The target was a TnsA endonuclease N-terminal domain-containing protein from Bacillota.

Target sequence: MARRMSDRSKQNLHMGEGKGKDYVPYIMTPEFNSLGTTSIIKDWKTGRSIHCMSQGEAMWYYLLRWNDSNIDIREQFPLDNKITVKIADKFGIKHPQSSVHVMTTDFLVTKNDGSLHAYSVKADRNLNDRTIELLYIEREYWKYNNVPFDMLYATDADQIMVNNIRLITEFYNKDAVYDKYSYSKHLIAIKEIELDLSQTIIDKDRLDEILEEFHYE

Starting binder sequence: DLFDDDDDDDDDDDDGDGKPFSPKTLRRFERYVQEFLFSSNGELSDEEYQRLFKIFQYYKKIRKELKKK

Computed backbone of the complex, before any changes:
């Protein structure tokens, strides 16, 4: 397990800075010690490694990224500690680890019109009091920045759709295509073919139907 | 103003006995407050969001006091 970096070291390495392919998240999976599932997703448009700290975060990354209105997603985005401390004091909330901890938001999404939308991911709606307090600090933080903030729950994620997105986006770049089935997945991933990905898992029969329609040899 | 009706008994009818502030009723109310606090699509003003959070803190305090008795 990798050693946890200090906030000073993270700032010197510009963690939490940049955008698009150059963004570096504030928390990376080697730092996170969890009994849950962590994962790294290769973003199919930028090639960047996306650090997810739970299965819910991984599922929602695929769902958010599949929407073309979301042109950038910055995971593990650091909040300005000076602001979160002021918010905690204003509302009588104990700030994490006294007043030195840098809080993060799970996803900061950039829309194609340039606007932002912040999301926090939880496993389900059964939140304890402390979680509610910390989420309220996040809500007030994003309100201060004029950014809408919403919750995403793993229990709401369409797992069929997530699995289909994962299967087809493996072939988003045409250099990965090697046969007729990977080619059909490529066409779906670049949206030359529009399918309802929430119906059933894409299988050989569905791919054969697509290949007949597009006259693949 | 929904929360300015000043008597303390407006949403506990489903308990059947007219006993306000049961732990079950308090948790149901907290779930409603939670639902409104974390949605950007609500029609609530920033002041209304802050008031809802203070209501959550108040019911958290009451629940802990009931548990201690």
């Amino acid at each position: 397990m990798a050693r946890r970096m200090s906030d000073r070291s993270k700032q010197n390495l510009h963690m939490g800075e940049g955008k698009g392919k150059d963004y570096v998240p504030y928390i990376m999976t080697p730092e996170f010690n969890s009994l849950g599932t962590t994962s790294i997703i290769k973003d199919w448009k930028t090639g960047r490694s996306i650090h997810c700290m739970s299965q819910g975060e991984a599922m929602w990354y695929y769902l958010l990224r599949w929407n073309d209105s979301n042109i950038d997603i910055r995971e593990q985005f650091p909040l300005d500690n000076k602001i979160t401390v002021k918010i905690a004091d204003k509302f009588g909330i104990k700030h994490p680890q006294s007043s030195v901890h840098v809080m993060t938001t799970d996803f900061l999404v950039t829309k194609n019109d340039g606007s932002l939308h912040a999301y926090s991911v939880k496993a389900d709606r059964n939140l304890n009091d402390r979680t509610i307090e910390l989420l309220y600090i996040e809500r007030e933080y994003w309100k201060y920045n004029n950014v809408p903030f919403d919750m995403l729950y793993a229990t709401d994620a369409d797992q069929i759709m997530v699995n289909n997105i994962r299967l087809i986006t493996e072939f988003y770049n045409k250099d990965a295509v090697y046969d007729k089935y990977s080619y059909s997945k490529h066409l779906i991933a670049i949206k030359e073919i529009e399918l309802d990905l929430s119906q059933t898992i894409i299988d050989k029969d569905r791919l054969d139907e697509i290949l007949e329609e597009f006259h693949y040899e | 103003d929904l929360f300015d009706d000043d008597d303390d008994d407006d949403d506990d009818d489903d308990d059947g006995d007219g006993k306000p502030f049961s732990p079950k009723t308090l948790r149901r109310f907290e779930r409603y407050v939670q639902e409104f606090l974390f949605s950007s699509n609500g029609e609530l003003s920033d002041e209304e969001y802050q008031r809802l959070f203070k209501i959550f803190q108040y019911y958290k305090k009451i629940r802990k006091e009931l548990k201690k008795k």

Every structure and binding outcome described here was computed, and none was measured in an experiment.

## Step 1: Asp46

It seemed that editing the binder's aspartate 46 to asparagine was strongly unfavorable to predicted binding. In the starting design, this second-helix residue formed a salt bridge with the target's Arg139 and rested against its Lys143. The variant could not be placed reliably on the target. Asparagine keeps the size but removes the charge, so this basic patch probably needed an acid here.

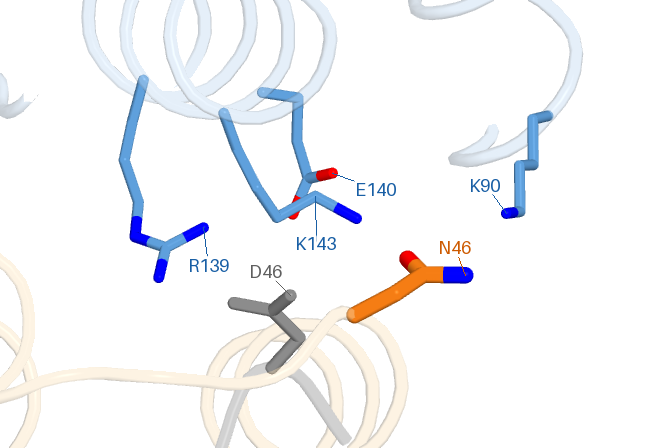
Aspartate 46 to asparagine, laid onto the earlier pose near the target's Arg139 and Lys143, with the old side chain gray, the new one orange and target residues blue. Here and below, any dashes link polar atoms that lie close in one sampled model; the text counts only contacts that most of the models share.

## Step 2: Arg63

With arginine 63 to leucine, predicted binding weakened sharply. Arg63, late in the binder's second helix, had formed a salt bridge with the target's Asp129, and no dependable binding mode emerged without it. A hydrophobic side chain offers a carboxylate neither charge nor hydrogen bonds, which likely explained the loss. The starting design remained the running best.

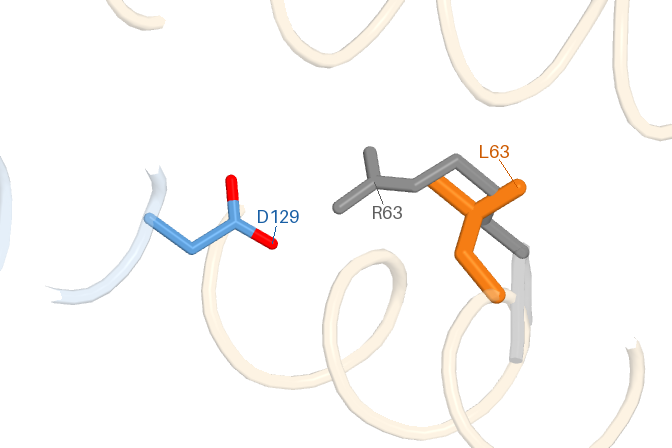
Arginine 63 to leucine, with the target's Asp129.

## Step 3: Phe56

The way I saw it, phenylalanine 56 to tryptophan was a gain for predicted binding, and it entered the running best. In the binder's second helix, Phe56 had lain against the target's Asp129 and Ile132. Tryptophan kept both and reached Glu133, which the binder's Phe53 stopped touching.

In the first helix, the binder's Arg27 gained a salt bridge to the target's Asp129, and its Arg31 gained hydrogen bonds to the target's Asn126 and Leu127 backbone. The larger ring probably covered the target helix better, though these polar contacts may also have contributed.

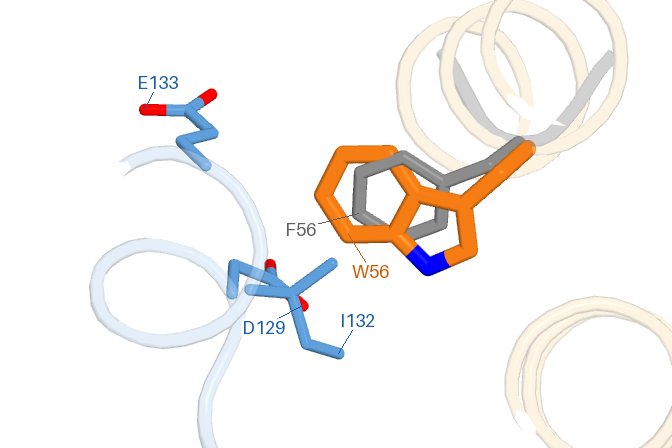
Phenylalanine 56 to tryptophan, with the target's Asp129, Ile132 and Glu133.

## Step 4: Arg63

After arginine 63 to glutamine, predicted affinity was reduced, and arginine stayed. Glutamine made no lasting contact with the target. The binder's Lys60 picked up a salt bridge to the target's Asp129, but the new contacts of the binder's Arg27 and Arg31 disappeared. Together with the leucine result, this suggested that the position needed positive charge, and polarity alone was insufficient.

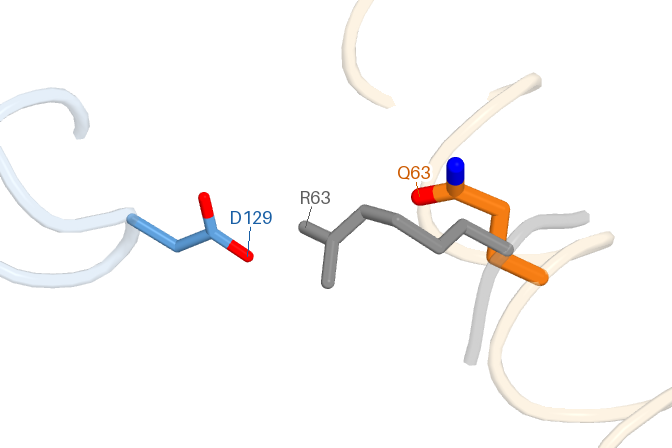
Arginine 63 to glutamine, with the target's Asp129.

## Step 5: Lys60

It appeared that lysine 60 to glutamate, placed in the running best, was highly unfavorable to predicted binding. This second-helix lysine had leaned on the target's Asp129 and formed a salt bridge with its Glu133. The variant had no trustworthy placement, plausibly because the edit both removed that bridge and set a negative charge beside two acids.

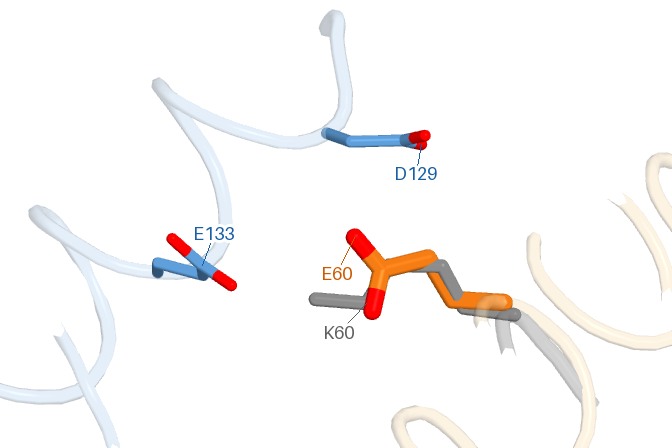
Lysine 60 to glutamate, with the target's Asp129 and Glu133.

## Step 6: Glu30

With glutamate 30 to asparagine, predicted binding held about steady, and the edit was not kept. Glu30, in the binder's first helix, had sat close to the like charge of the target's Asp129. Asparagine removed that charge and only grazed the target's Leu127 and Ile132. Any relief may have been offset as the binder's Arg27 lost its bridge to Asp129 and its Arg31 let go of the Leu127 backbone.

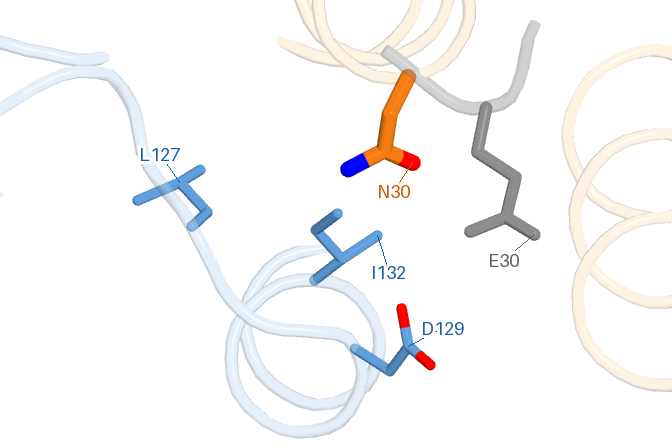
Glutamate 30 to asparagine, with the target's Leu127, Asp129 and Ile132.

## Step 7: Tyr49

As I read it, tyrosine 49 to aspartate was a large loss for predicted binding. The tyrosine, in the binder's second helix, had rested on the target's Arg139. Aspartate formed salt bridges with Arg139 and Lys143, while the binder's Arg31 lost its hydrogen bond to the target's Leu127 backbone. Those attractive pairs did not explain the outcome. Possibly a second acid competed with the binder's nearby Asp46 for the same partners.

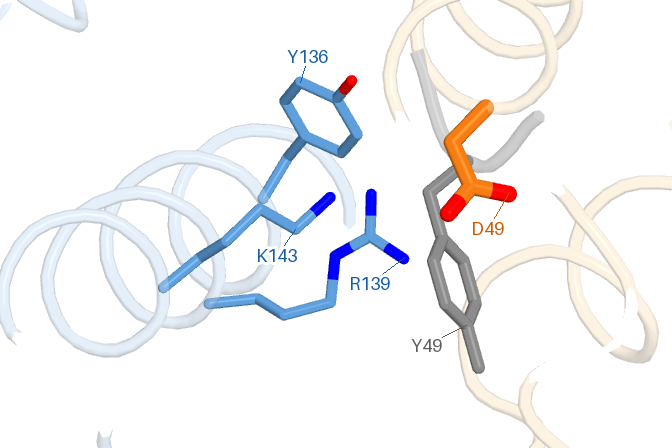
Tyrosine 49 to aspartate, with the target's Tyr136, Arg139 and Lys143.

## Step 8: Trp56

After tryptophan 56 to tyrosine, predicted affinity was greatly reduced. Tyrosine stayed against the target's Ile132 and hydrogen-bonded to its Asp129, but no longer reached Glu133. The binder's Arg31 again released the target's Leu127 backbone. Tryptophan had now outperformed both smaller rings, suggesting that broad coverage mattered more here than an added hydrogen bond.

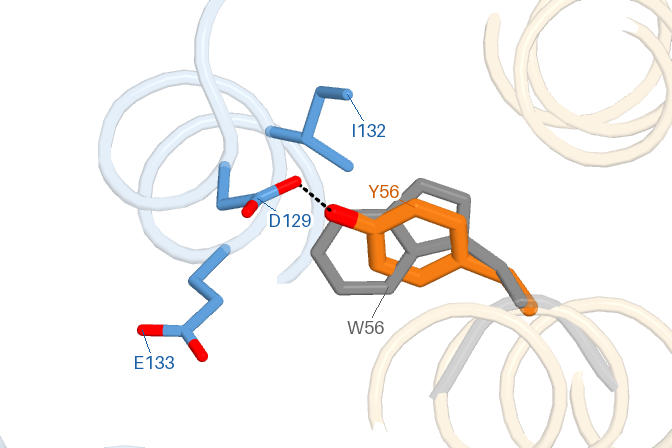
Tryptophan 56 to tyrosine, with the target's Asp129, Ile132 and Glu133.

## Step 9: Phe53

It seemed that phenylalanine 53 to leucine was very unfavorable to predicted binding. From the binder's second helix, Phe53 had nestled against the target's Phe91, Ile93 and Tyr136, and the leucine variant found no convincing position on the target. Leucine is hydrophobic but smaller and branched, so it probably could not replace a flat ring in this largely aromatic cluster.

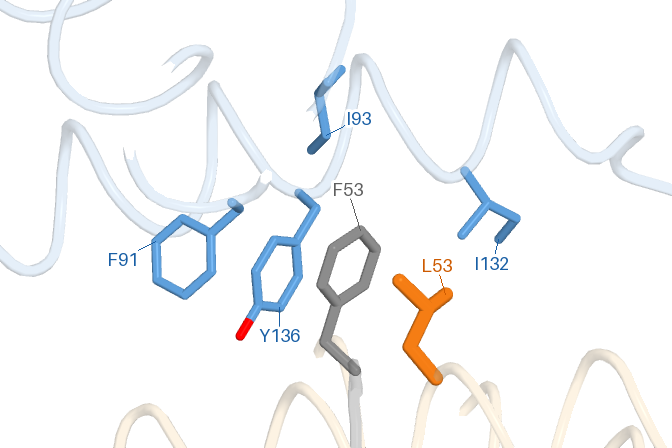
Phenylalanine 53 to leucine, with the target's Phe91, Ile93 and Tyr136.

## Step 10: Phe38

With phenylalanine 38 to tyrosine, predicted binding weakened greatly. Phe38, in the binder's first helix, had sat among the target's Ile132, Leu135, Tyr136 and Met151. Tyrosine kept most of that packing, reached Leu127 and hydrogen-bonded to the backbone of Ile132 and Tyr136, while its own backbone bonded to the target's Tyr153.

The binder's Phe53 regained the target's Glu133, but its Leu37 left Tyr136, its Arg31 left Asn126 and its Lys64 lost a salt bridge to Asp129. I inferred that the hydroxyl was costly to bury in this hydrophobic pocket and disturbed the surrounding fit.

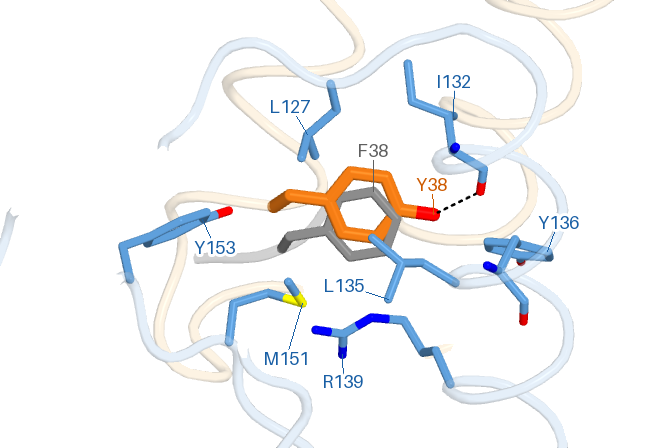
Phenylalanine 38 to tyrosine, with the target's Ile132, Leu135, Tyr136 and Met151.

## Step 11: Phe53

To my eye, phenylalanine 53 to arginine was a heavy loss for predicted binding. The ring's contacts with the target's Phe91, Ile93 and Tyr136 gave way to a complex too uncertain to interpret. Like leucine, arginine lacks an aromatic ring, and it presumably added the cost of putting a charge on a nonpolar surface.

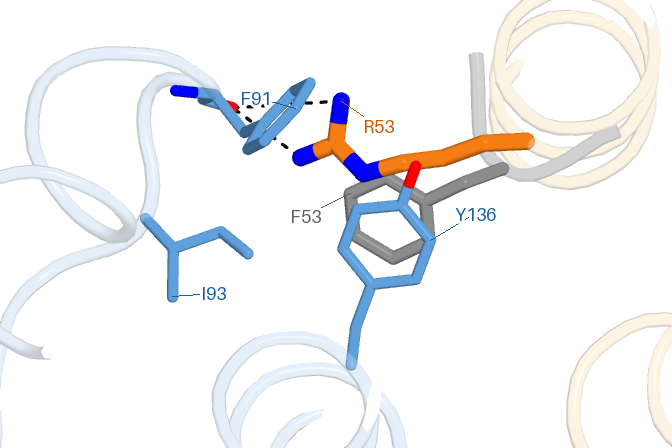
Phenylalanine 53 to arginine, with the target's Phe91, Ile93 and Tyr136.

## Step 12: Asn41

After asparagine 41 to arginine, predicted affinity was much reduced. Asn41 lay in the loop between the binder's helices and had no consistent target contact, yet the variant could not be positioned with confidence. The contacts did not explain this. Arginine may have altered the loop, where the binder's Ser40 hydrogen-bonded to the target's Asp150.

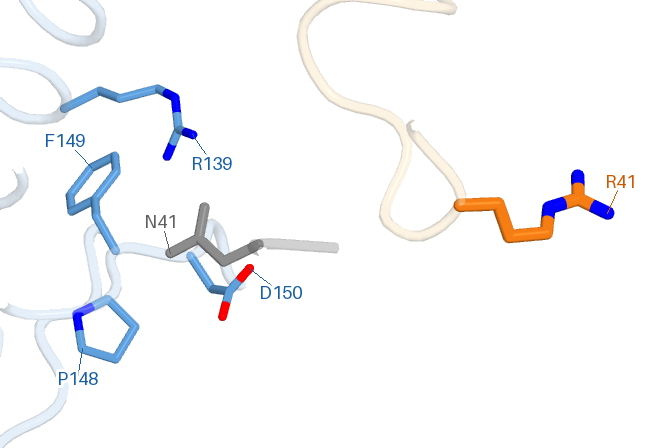
Asparagine 41 to arginine, laid onto the earlier pose near the target's Arg139, Pro148, Phe149 and Asp150.

## Step 13: Gln50

It appeared that glutamine 50 to methionine was unfavorable to predicted binding. Both side chains, from the binder's second helix, touched the target's Phe91, but the binder shifted position. Its Lys54 reached the target's Phe91, its Phe53 reached Glu133 and its Phe38 backbone bonded to Tyr153, while its Arg31 lost the Leu127 backbone. Glutamine's polar tip may have better suited a site bordered by the target's Glu140 and Lys143.

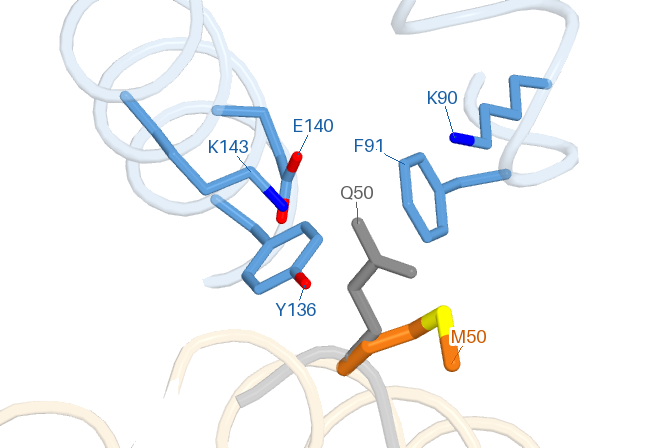
Glutamine 50 to methionine, with the target's Phe91, Glu140 and Lys143.

## Step 14: Gln50

With glutamine 50 to phenylalanine, predicted binding weakened severely. A ring might have been expected to pair with the target's Phe91, which glutamine had touched, but no reliable arrangement emerged. Both hydrophobic replacements had fared worse than glutamine, suggesting a need for polarity, with the rigid ring perhaps also too bulky.

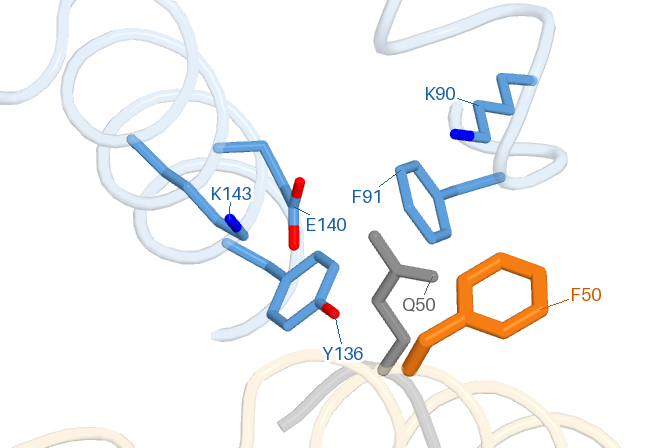
Glutamine 50 to phenylalanine, with the target's Phe91, Tyr136 and Glu140.

## Step 15: Tyr49

The way I saw it, tyrosine 49 to lysine was a gain for predicted binding, and it joined Trp56 in the running best. Like tyrosine, lysine lay along the target's Arg139, although this brought two positive charges close together. The binder's Arg31 traded its bond to the target's Leu127 backbone for packing against Arg125. Its Glu30 no longer crowded the target's Asp129, and its Arg27 lost the bridge to that residue.

The contacts offered no clear reason for the gain. Lysine might have steadied the binder's helix by pairing with Asp46, about one turn away.

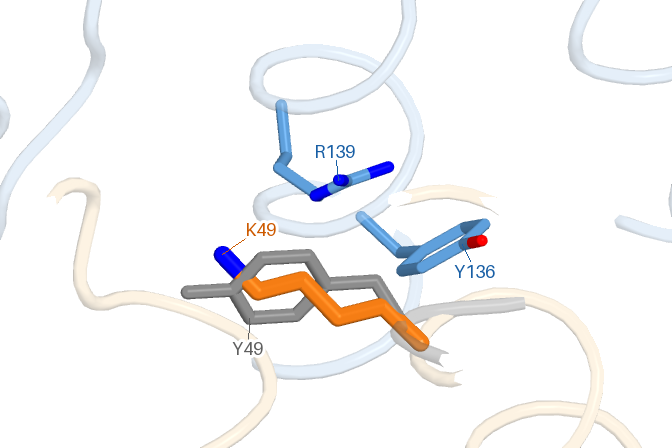
Tyrosine 49 to lysine, with the target's Tyr136 and Arg139.

## Step 16: Phe53

After phenylalanine 53 to methionine, predicted affinity fell steeply. Where the ring had met the target's Phe91, Ile93 and Tyr136, even a flexible hydrophobic chain yielded no credible complex. With leucine and arginine, this pointed to a need for aromatic shape.

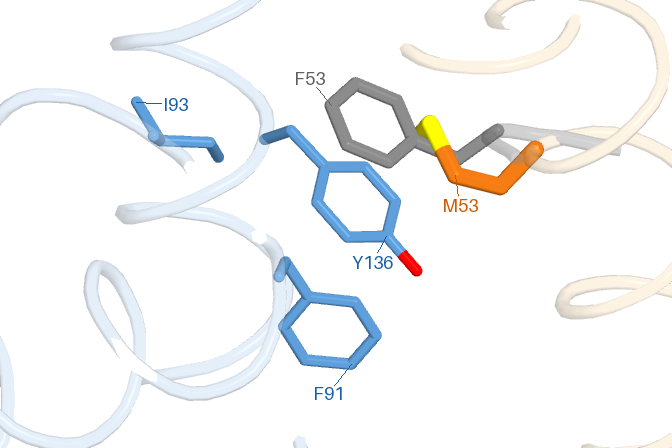
Phenylalanine 53 to methionine, laid onto the earlier pose near the target's Phe91, Ile93 and Tyr136.

## Step 17: Lys49

It seemed that lysine 49 to glutamate was strongly unfavorable to predicted binding. Glutamate still lay against the target's Arg139 and replaced the like-charge pairing with a salt bridge. The binder's Gln34 gained a hydrogen bond to the target's Arg125 backbone, while its Arg31 left that residue. Both acids had now formed bridges and fared badly, so side-chain length was unlikely to be the main problem. Negative charge beside the binder's Asp46 remained a possible cause.

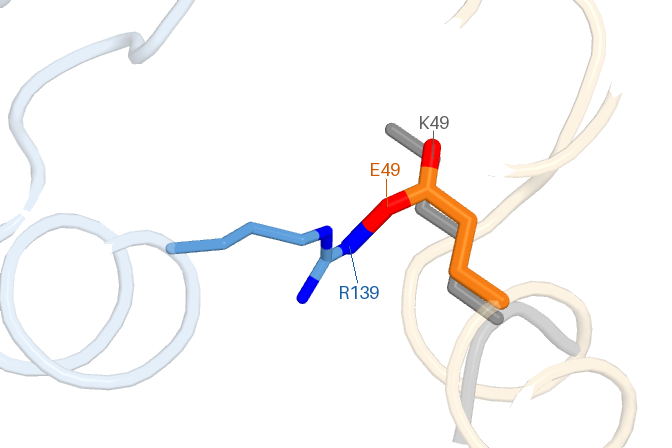
Lysine 49 to glutamate, with the target's Arg139.

## Step 18: Gln57

With glutamine 57 to methionine, predicted binding stayed about level, and the running best kept glutamine. This second-helix position exchanged a hydrogen bond to the target's Phe91 backbone for packing against its Glu133. The binder's Lys54 reached the target's Phe91 and its Gln34 bonded to the Arg125 backbone, while its Leu37 lost a backbone hydrogen bond to Arg139. These changes apparently balanced out.

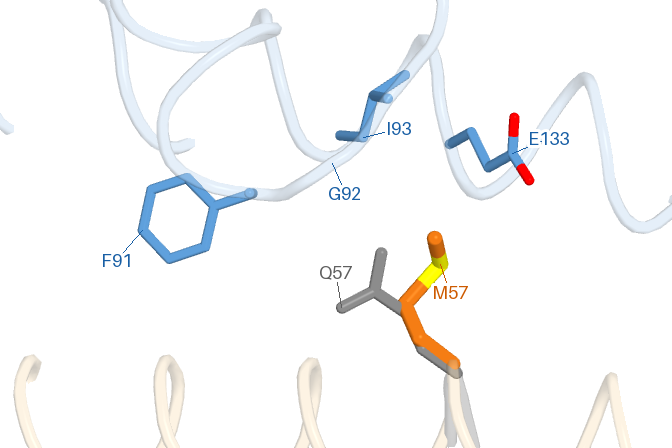
Glutamine 57 to methionine, with the target's Phe91, Gly92, Ile93 and Glu133.

## The final design

The best design overall carried phenylalanine 56 to tryptophan and tyrosine 49 to lysine. Its interface was modelled with confidence, and its predicted binding was far better than that of the start.

Final binder sequence: DLFDDDDDDDDDDDDGDGKPFSPKTLRRFERYVQEFLFSSNGELSDEEKQRLFKIWQYYKKIRKELKKK

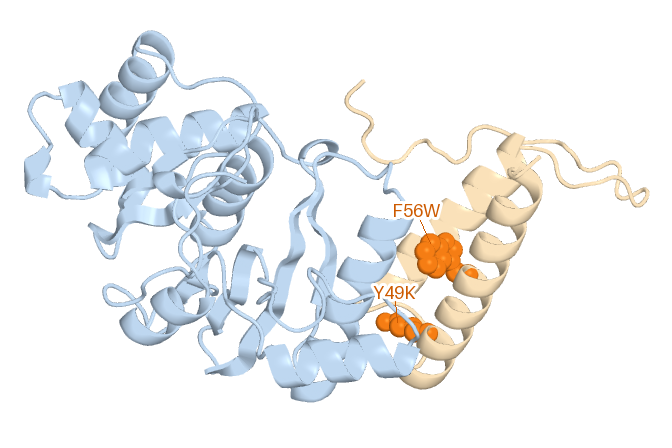
The whole final complex, with the target pale blue, the binder pale orange and the side chains that differ from the start as orange spheres.

## What the target wanted

The predictions favored aromatic side chains around the target helix bearing Ile132 and Tyr136. The binder's Phe38 suited the hydrophobic pocket that included the target's Leu135 and Met151, its Phe53 suited the cluster of Phe91, Ile93 and Tyr136, and its Trp56 spanned Asp129, Ile132 and Glu133.

They also favored matched charges on either side: the binder's Lys60 and Arg63 against the target's Glu133 and Asp129, and its Asp46 against Arg139. Binder position 49 did best with lysine despite facing that same arginine. Position 50 preferred glutamine, which in the final complex touched the target's Phe91 and hydrogen-bonded to its Glu140. Positions 30 and 57 each tolerated the one replacement tried, while the contacts of the binder's Arg31, Gln34, Leu37 and Ser40 were never tested by direct edits.

In the binder, the predictions argued against tyrosine at 38 or 56, non-aromatic residues at 53, hydrophobic residues at 50 and arginine at 41. They also argued against removing or reversing the charges at 46, 60 and 63, and against an acid at 49, even one that formed a salt bridge with the target.